The target is a bacterial thioredoxin domain-containing protein.

Target sequence: MRWLQNLFTRRTGGRTMAALTAGTKAPDFELRTIDGKPFALRDELARRPVVLTFFKGSCPVCQYAFPFLERLHKAYGGKNVALVGVSQDDAKATLAFMKDFGVTFPVLLDDPRLYAASNAYGLTNVPTVFWIGQDGEIEVSSVGWVKSDFEEIGRKMAEAGKTPPAALFKPGEEVRDFRPG

Starting binder sequence: MTLVEDLMDALLRGDDRALRGYHAVMIEAKADDPAKLERIKRQFEDWKRKYGNDSDDARLYAADLEIYLQPL

Folding the sequences together gives this model.
Amino acid sequence: MRWLQNLFTRRTGGRTMAALTAGTKAPDFELRTIDGKPFALRDELARRPVVLTFFKGSCPVCQYAFPFLERLHKAYGGKNVALVGVSQDDAKATLAFMKDFGVTFPVLLDDPRLYAASNAYGLTNVPTVFWIGQDGEIEVSSVGWVKSDFEEIGRKMAEAGKTPPAALFKPGEEVRDFRPG
Amino acid sequence: MTLVEDLMDALLRGDDRALRGYHAVMIEAKADDPAKLERIKRQFEDWKRKYGNDSDDARLYAADLEIYLQPL
């Protein structure tokens, strides 16, 4: 194993912990949903690709993005692709966010004392969204709100579901191209 | 012109390609370079004082960047 590969897969003192990029392998993890059900990424990927979205309830850009993620979930989420949130908050704050922003897709808790999944994925900001193929490869890595990245994720979800693509945004709807997360 | 001035100008214009470049540099500074991050924070405070109240969009992006620059 080359020294440079170690820099991409673990934290070293003073080294970069930047969000993993497209073309890298998604770190495996096991977490629990907000209602206590186990979730193992490897097991999910054996069945379908995963859109993995890291967030925190106090983040205004997360609050902006999550209604659009809910649209994608309603249009395409299910048997052929899973959209899954990973909360950096405790269960109470996470439930409040889900209620306030109408989130119905599964949400996992990344224990805020440890941030094990967030750290393995190199997060510096939220929201951060990954499209992970069944082979475990990250194909989309998007930090903040990037309209074109969310449109790309929607196209991939439609393809995985073998569903004609639907417009993510309503006609005439004003949607920002970018918000730093 | 500072990095923050360039970033905020690109945000206000909606220049997606420029924004991706500045975002990548900001993520790198936040992850790897505390001294550069502190310079960026000072540039942001200066930008905010000069321009941060000039429009609804300037106020929005000032609030966004305030949180963006904090530790995760």

All structures here are computed rather than measured, so read every effect on binding as a prediction.

The first candidate changes H to M at position 23 of the binder. Against the starting design, our initial template, it loses on predicted affinity. In the template, H23 sits in helix 2 and rests against the target's V143 and F178. With methionine there, the binder has no reliable modelled placement, so the new contacts are unknown. A flexible chain may be a poor stand-in for a flat ring.

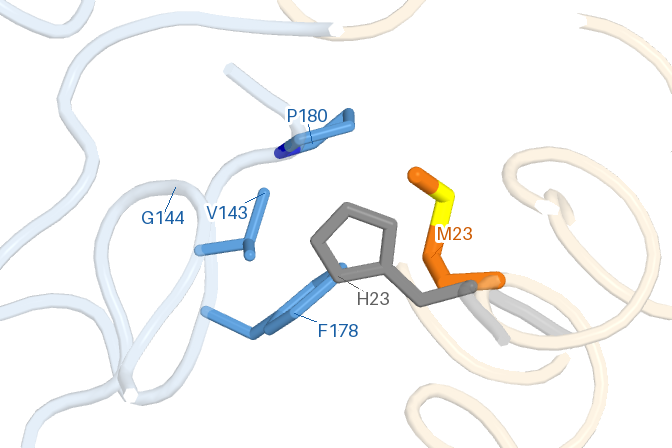
H to M at position 23, overlaid on the template's pose, with the old side chain in gray, the new one in orange, and target residues V143, G144, F178 and P180 in blue. Throughout, dashed lines are the polar contacts of just the one model drawn; the text counts only contacts that most of the models share.

The sequence containing H to S at position 23 is predicted to bind the target more loosely. Its placement is also uncertain. Serine is polar like histidine but probably too short to reach the target's V143 and F178, which suggests that polarity alone is not enough here. The template keeps H23.

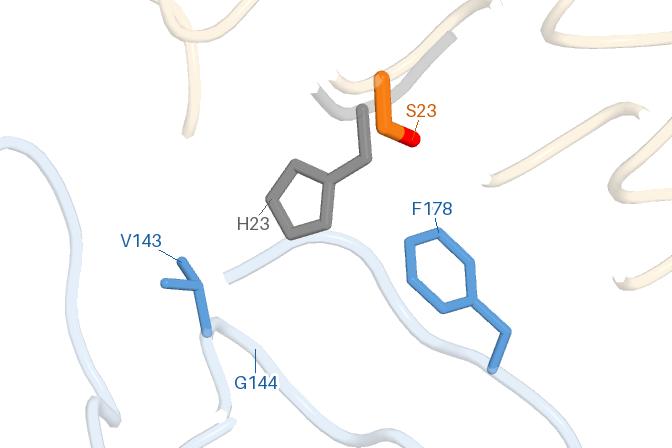
H to S at position 23, overlaid on the template's pose, with target residues V143, G144 and F178.

If we introduce I to H at position 67 together with Y to F at position 68, we see much tighter predicted binding. Both lie in helix 4. Where I67 touched only the target's P60, H67 lies against K56, S58, C59 and P60 and forms a hydrogen bond with S58. F68 keeps the backbone hydrogen bond to target N125 and the packing against N125 and G181, but gives up P180.

Elsewhere, binder K30, L60 and D64 gain contact with target N125, R179 and V61 respectively, while binder L72 loses target V126. A ring that can both pack and hydrogen-bond plausibly suits the partly polar patch around target S58, but neither substitution is tested alone, so the credit belongs to the pair. This candidate becomes the template.

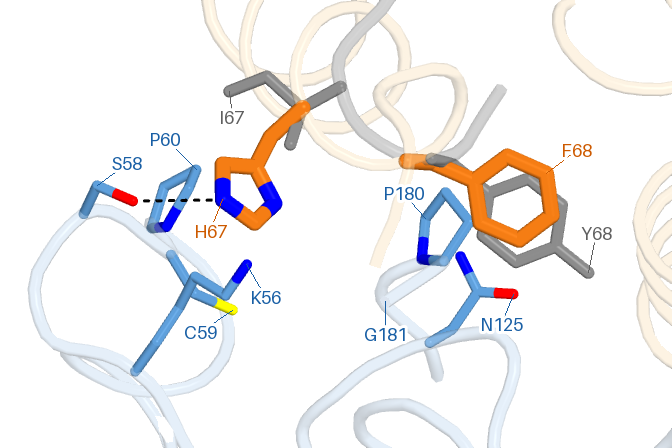
I to H at position 67 and Y to F at position 68, with target residues K56, S58, C59, P60, N125, P180 and G181.

The next candidate combines H to F at position 23 with A to R at position 31, and it roughly ties with the template on predicted affinity. F23 retains histidine's contacts with target F178 and P180 but not V143. R31 lies against target M17, A18 and T124, which alanine only grazed. Meanwhile, the hydrogen bonds from binder R20 to target S148 and from the F68 backbone to target N125 disappear, as does K30's packing against N125. Gains and losses may cancel, and neither substitution is kept.

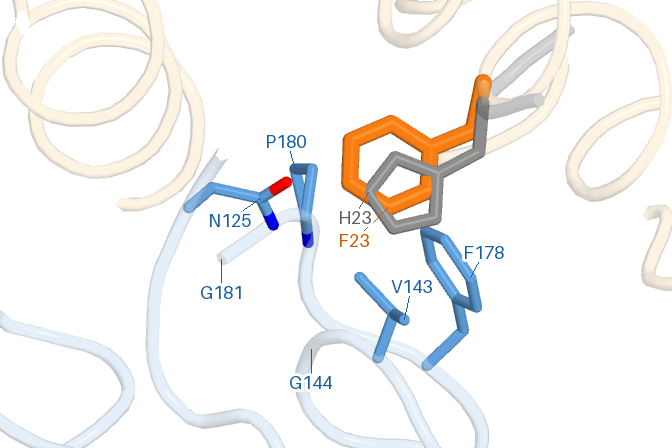
H to F at position 23, with target residues N125, V143, G144, F178, P180 and G181.

The sequence containing D to E at position 32 is expected to bind about as tightly as the template. D32, in a binder loop, has no consistent partner in this template, whereas the longer glutamate reaches the target's R15 to form a salt bridge. An exposed ion pair between flexible side chains often earns little, because water already satisfies both charges, and that may be the case here. The template stays as it is.

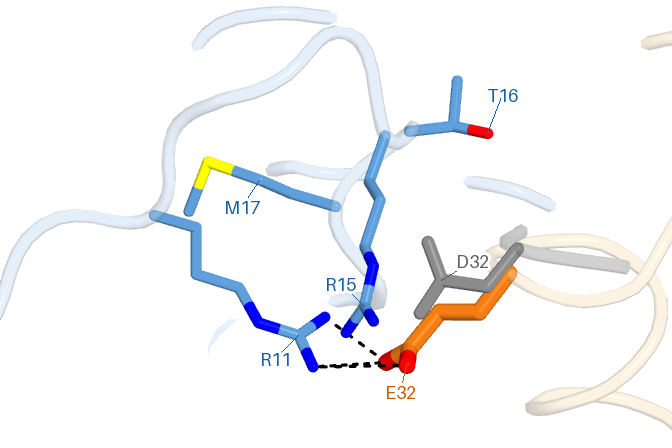
D to E at position 32, with target residues R11, R15, T16 and M17.

If we introduce D to R at position 64, the prediction is much looser binding. In helix 4, D64 forms a salt bridge with target R179 while nestling against V61 and P180. The candidate has no dependable bound arrangement to inspect, but a likely cause is that it puts a bulky positive side chain beside the target's own arginine. D64 stays.

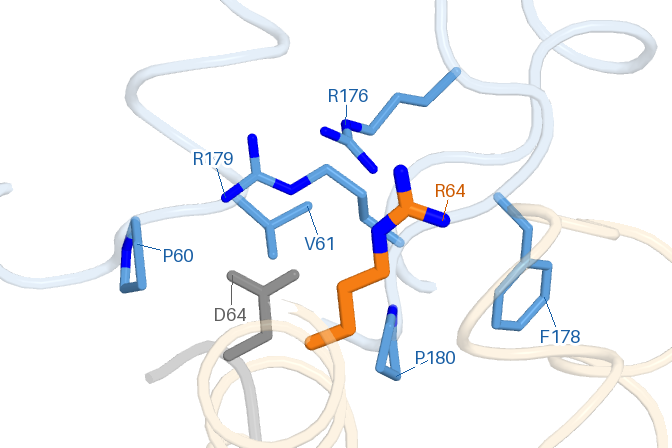
D to R at position 64, overlaid on the template's pose, with target residues P60, V61, R176, F178, R179 and P180.

Against the template, the candidate with D to S at position 16 wins on predicted affinity. This helix 2 position is at the fringe of the interface: aspartate just brushes the target's F178, and serine just brushes its D177. The contacts do not explain the gain, although removing a negative charge near D177 might ease some repulsion. S16 is carried forward in the new template.

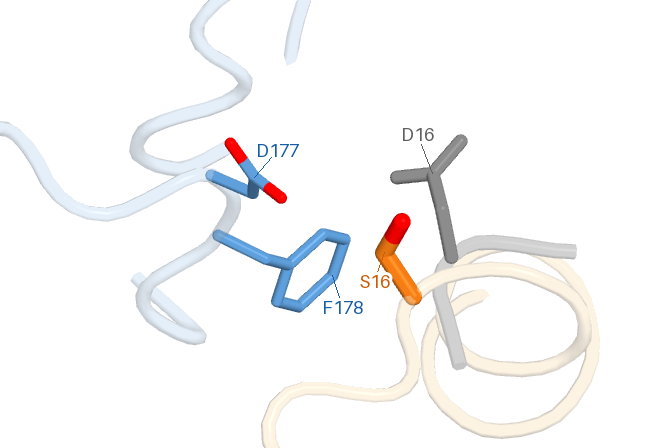
D to S at position 16, with target residues D177 and F178.

The sequence containing both H to F at position 23 and D to E at position 32 binds with essentially unchanged tightness in the prediction. Here F23 keeps target V143, F178 and P180 and adds G181, while position 32 trades a glancing contact with target R10 for one with M17. Target N125 again loses its packing with binder K30 and its hydrogen bond to the F68 backbone.

Neither substitution is adopted. Still, both phenylalanine candidates hold level where methionine and serine fell behind on the starting design, which suggests that position 23 needs an aromatic ring more than histidine in particular.

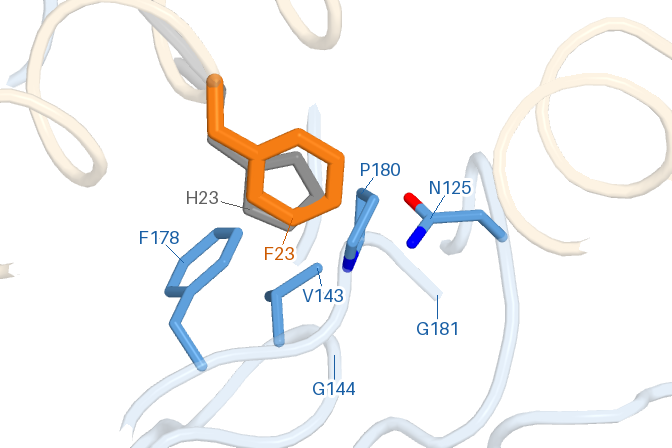
H to F at position 23, shown among target residues N125, V143, G144, F178, P180 and G181.

If we introduce K to L at position 30, we see far looser computed binding. K30 reaches from helix 2 to hydrogen-bond with the backbone of target T124, and it lies along T124 and N125. Leucine cannot make that bond and only skims N125. Binder F68 gains target P180, but I27 loses target A18, and H67 loses both target K56 and its hydrogen bond to S58. Lysine may therefore help seat the binder as a whole, and the template keeps it.

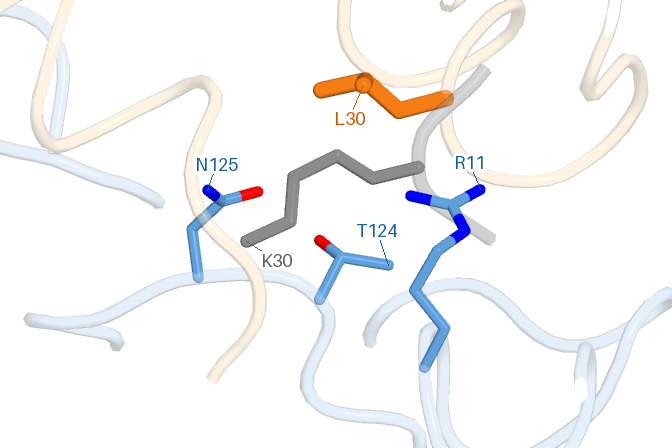
K to L at position 30, with target residues R11, T124 and N125.

Against the template, the candidate with D to L at position 64 loses heavily on predicted affinity. No trustworthy complex emerges for it. Leucine could in principle pack against the target's V61 and P180, but it cannot replace the salt bridge to R179. Since a neutral side chain fares badly just as a positive one does, the negative charge itself probably matters, and D64 is retained.

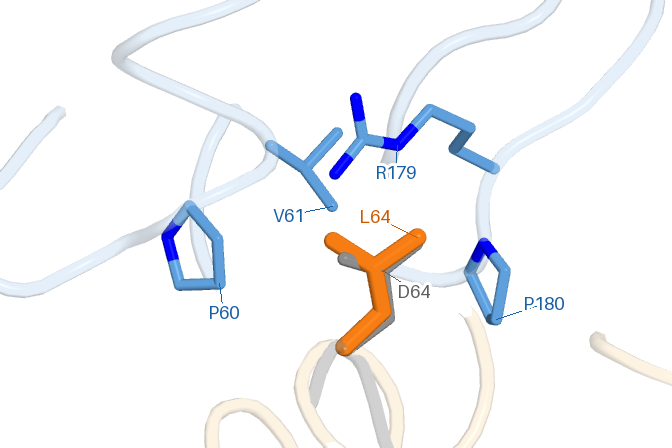
D to L at position 64, overlaid on the template's pose, with target residues P60, V61, R179 and P180.

The sequence containing K to N at position 30 is predicted to bind far more loosely. How it would sit on the target is unclear. Asparagine can donate a hydrogen bond, but it is uncharged and much shorter than lysine, so it may fail to reach the backbone of target T124. The template is unchanged.

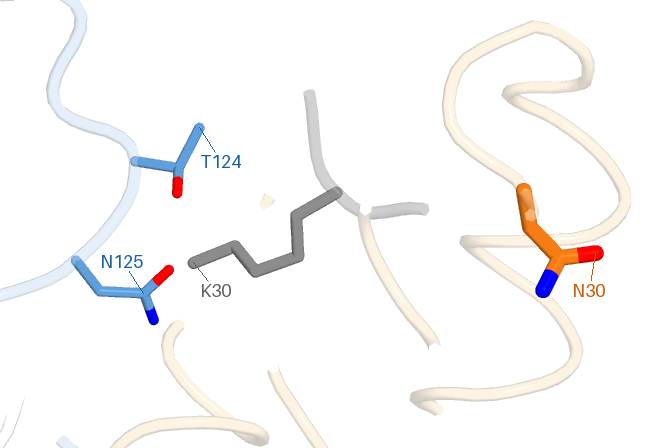
K to N at position 30, overlaid on the template's pose, with target residues T124 and N125.

If we introduce P to D at position 71, we can expect much looser binding. P71 lies in the binder's terminal loop and makes only slight contact with target K56, and the candidate has no settled placement, so contacts offer little explanation. Proline restricts the backbone and may hold the neighboring binder residue L72 against the target. P71 stays.

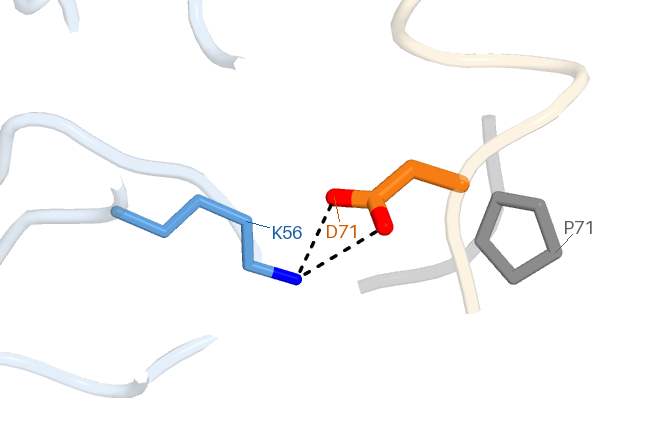
P to D at position 71, with target residue K56.

Against the template, the candidate with K to H at position 30 loses by a wide margin on computed affinity. It cannot be placed on the target with any certainty, and it is set aside. Hydrophobic leucine, polar asparagine and aromatic histidine all fall well short here. The simplest inference is that the target's T124 and N125 call for lysine's combination of long reach and a charged, hydrogen-bonding tip.

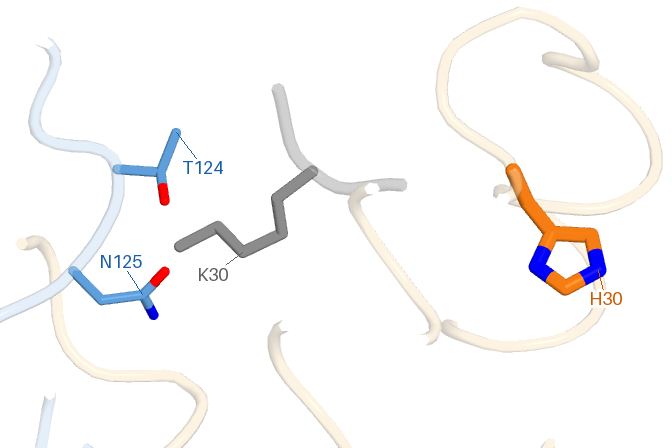
K to H at position 30, overlaid on the template's pose, with target residues T124 and N125.

The sequence containing P to W at position 34 is modelled as binding much more loosely. Neither residue makes a lasting contact with the target from this spot in helix 3. Even so, binder K30 loses target N125, and binder H67 loses both its packing and its hydrogen bond with target S58. The effect appears indirect: proline may set the start of the helix and so help align the rest of the binder. The template keeps P34.

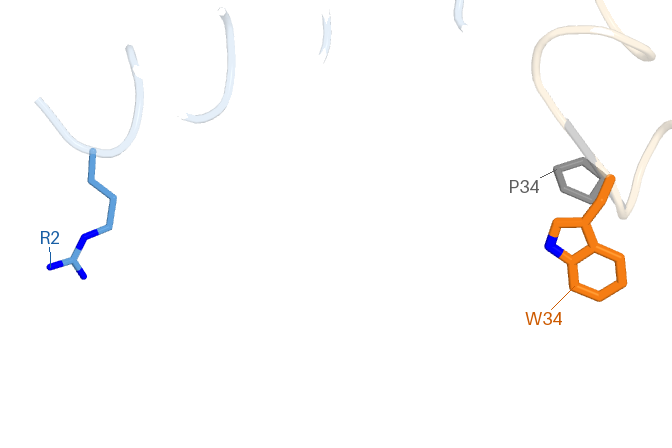
P to W at position 34, with target residue R2.

If we introduce L to A at position 19, we see tighter predicted binding. Alanine, in helix 2, still touches the target's F178 as leucine did, and binder R20 now joins it against that ring. In exchange, R20 gives up its hydrogen bond to target S148, and binder H23 and I27 leave target V143. The smaller side chain may let the helix settle more comfortably around F178, outweighing those losses. This candidate becomes the template.

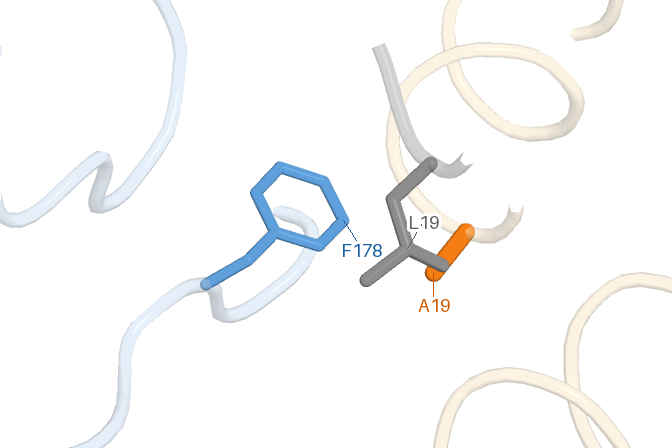
L to A at position 19, with target residue F178.

Against that template, the candidate with L to Y at position 11 loses on predicted affinity. Both side chains reach from helix 1 to the target's F178 and P180, and the contact that disappears lies elsewhere, between binder D32 and target T16. The local contacts do not account for the result, though a larger, more polar ring may fit less well than leucine. L11 stays.

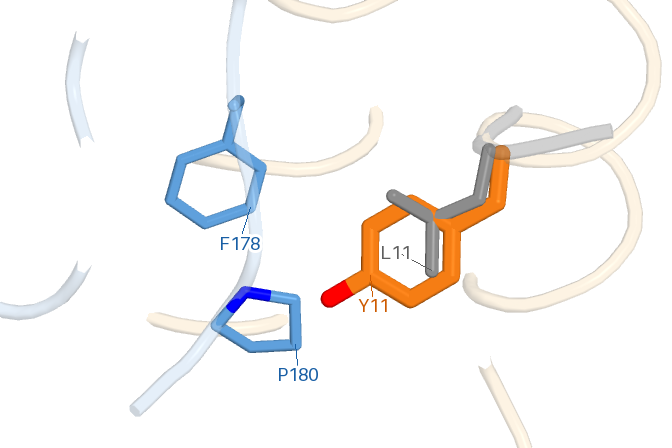
L to Y at position 11, with target residues F178 and P180.

The best design overall carries D to S at position 16, L to A at position 19, I to H at position 67 and Y to F at position 68. It is predicted to bind far better than the starting design, and its interface is modelled with confidence.

Final binder sequence: MTLVEDLMDALLRGDSRAARGYHAVMIEAKADDPAKLERIKRQFEDWKRKYGNDSDDARLYAADLEHFLQPL

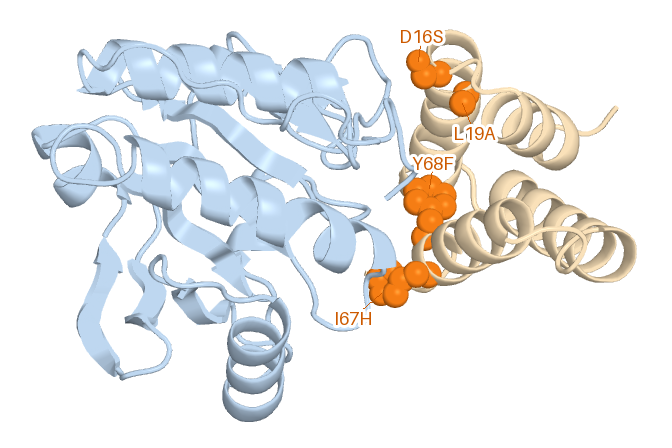
The whole final complex, with the target in pale blue, the binder in pale orange and the side chains that differ from the start as orange spheres.

The predictions favor a binder that surrounds the target loop from R176 to G181. Around target F178 and P180, they prefer leucine to tyrosine at binder position 11, a small alanine at 19 and an aromatic ring at 23, with serine rather than aspartate nearby at 16. Target R179 calls for the negative charge of binder D64, where both arginine and leucine are costly. Binder D57, L60 and Y61 engage target R176, although these positions are not varied.

The predictions also favor lysine at binder position 30, reaching the backbone of target T124, and the binder pair H67 and F68, with histidine against target S58 to P60 and phenylalanine against target N125 and G181. Binder L72 adds packing beside target L123 and T124. Extra contacts from positions 31 and 32 bring no clear predicted benefit. The substitutions to avoid are those that shorten K30, remove the charge of D64, take the ring from position 23, or replace P34 or P71, prolines that seem to support the interface while hardly touching the target.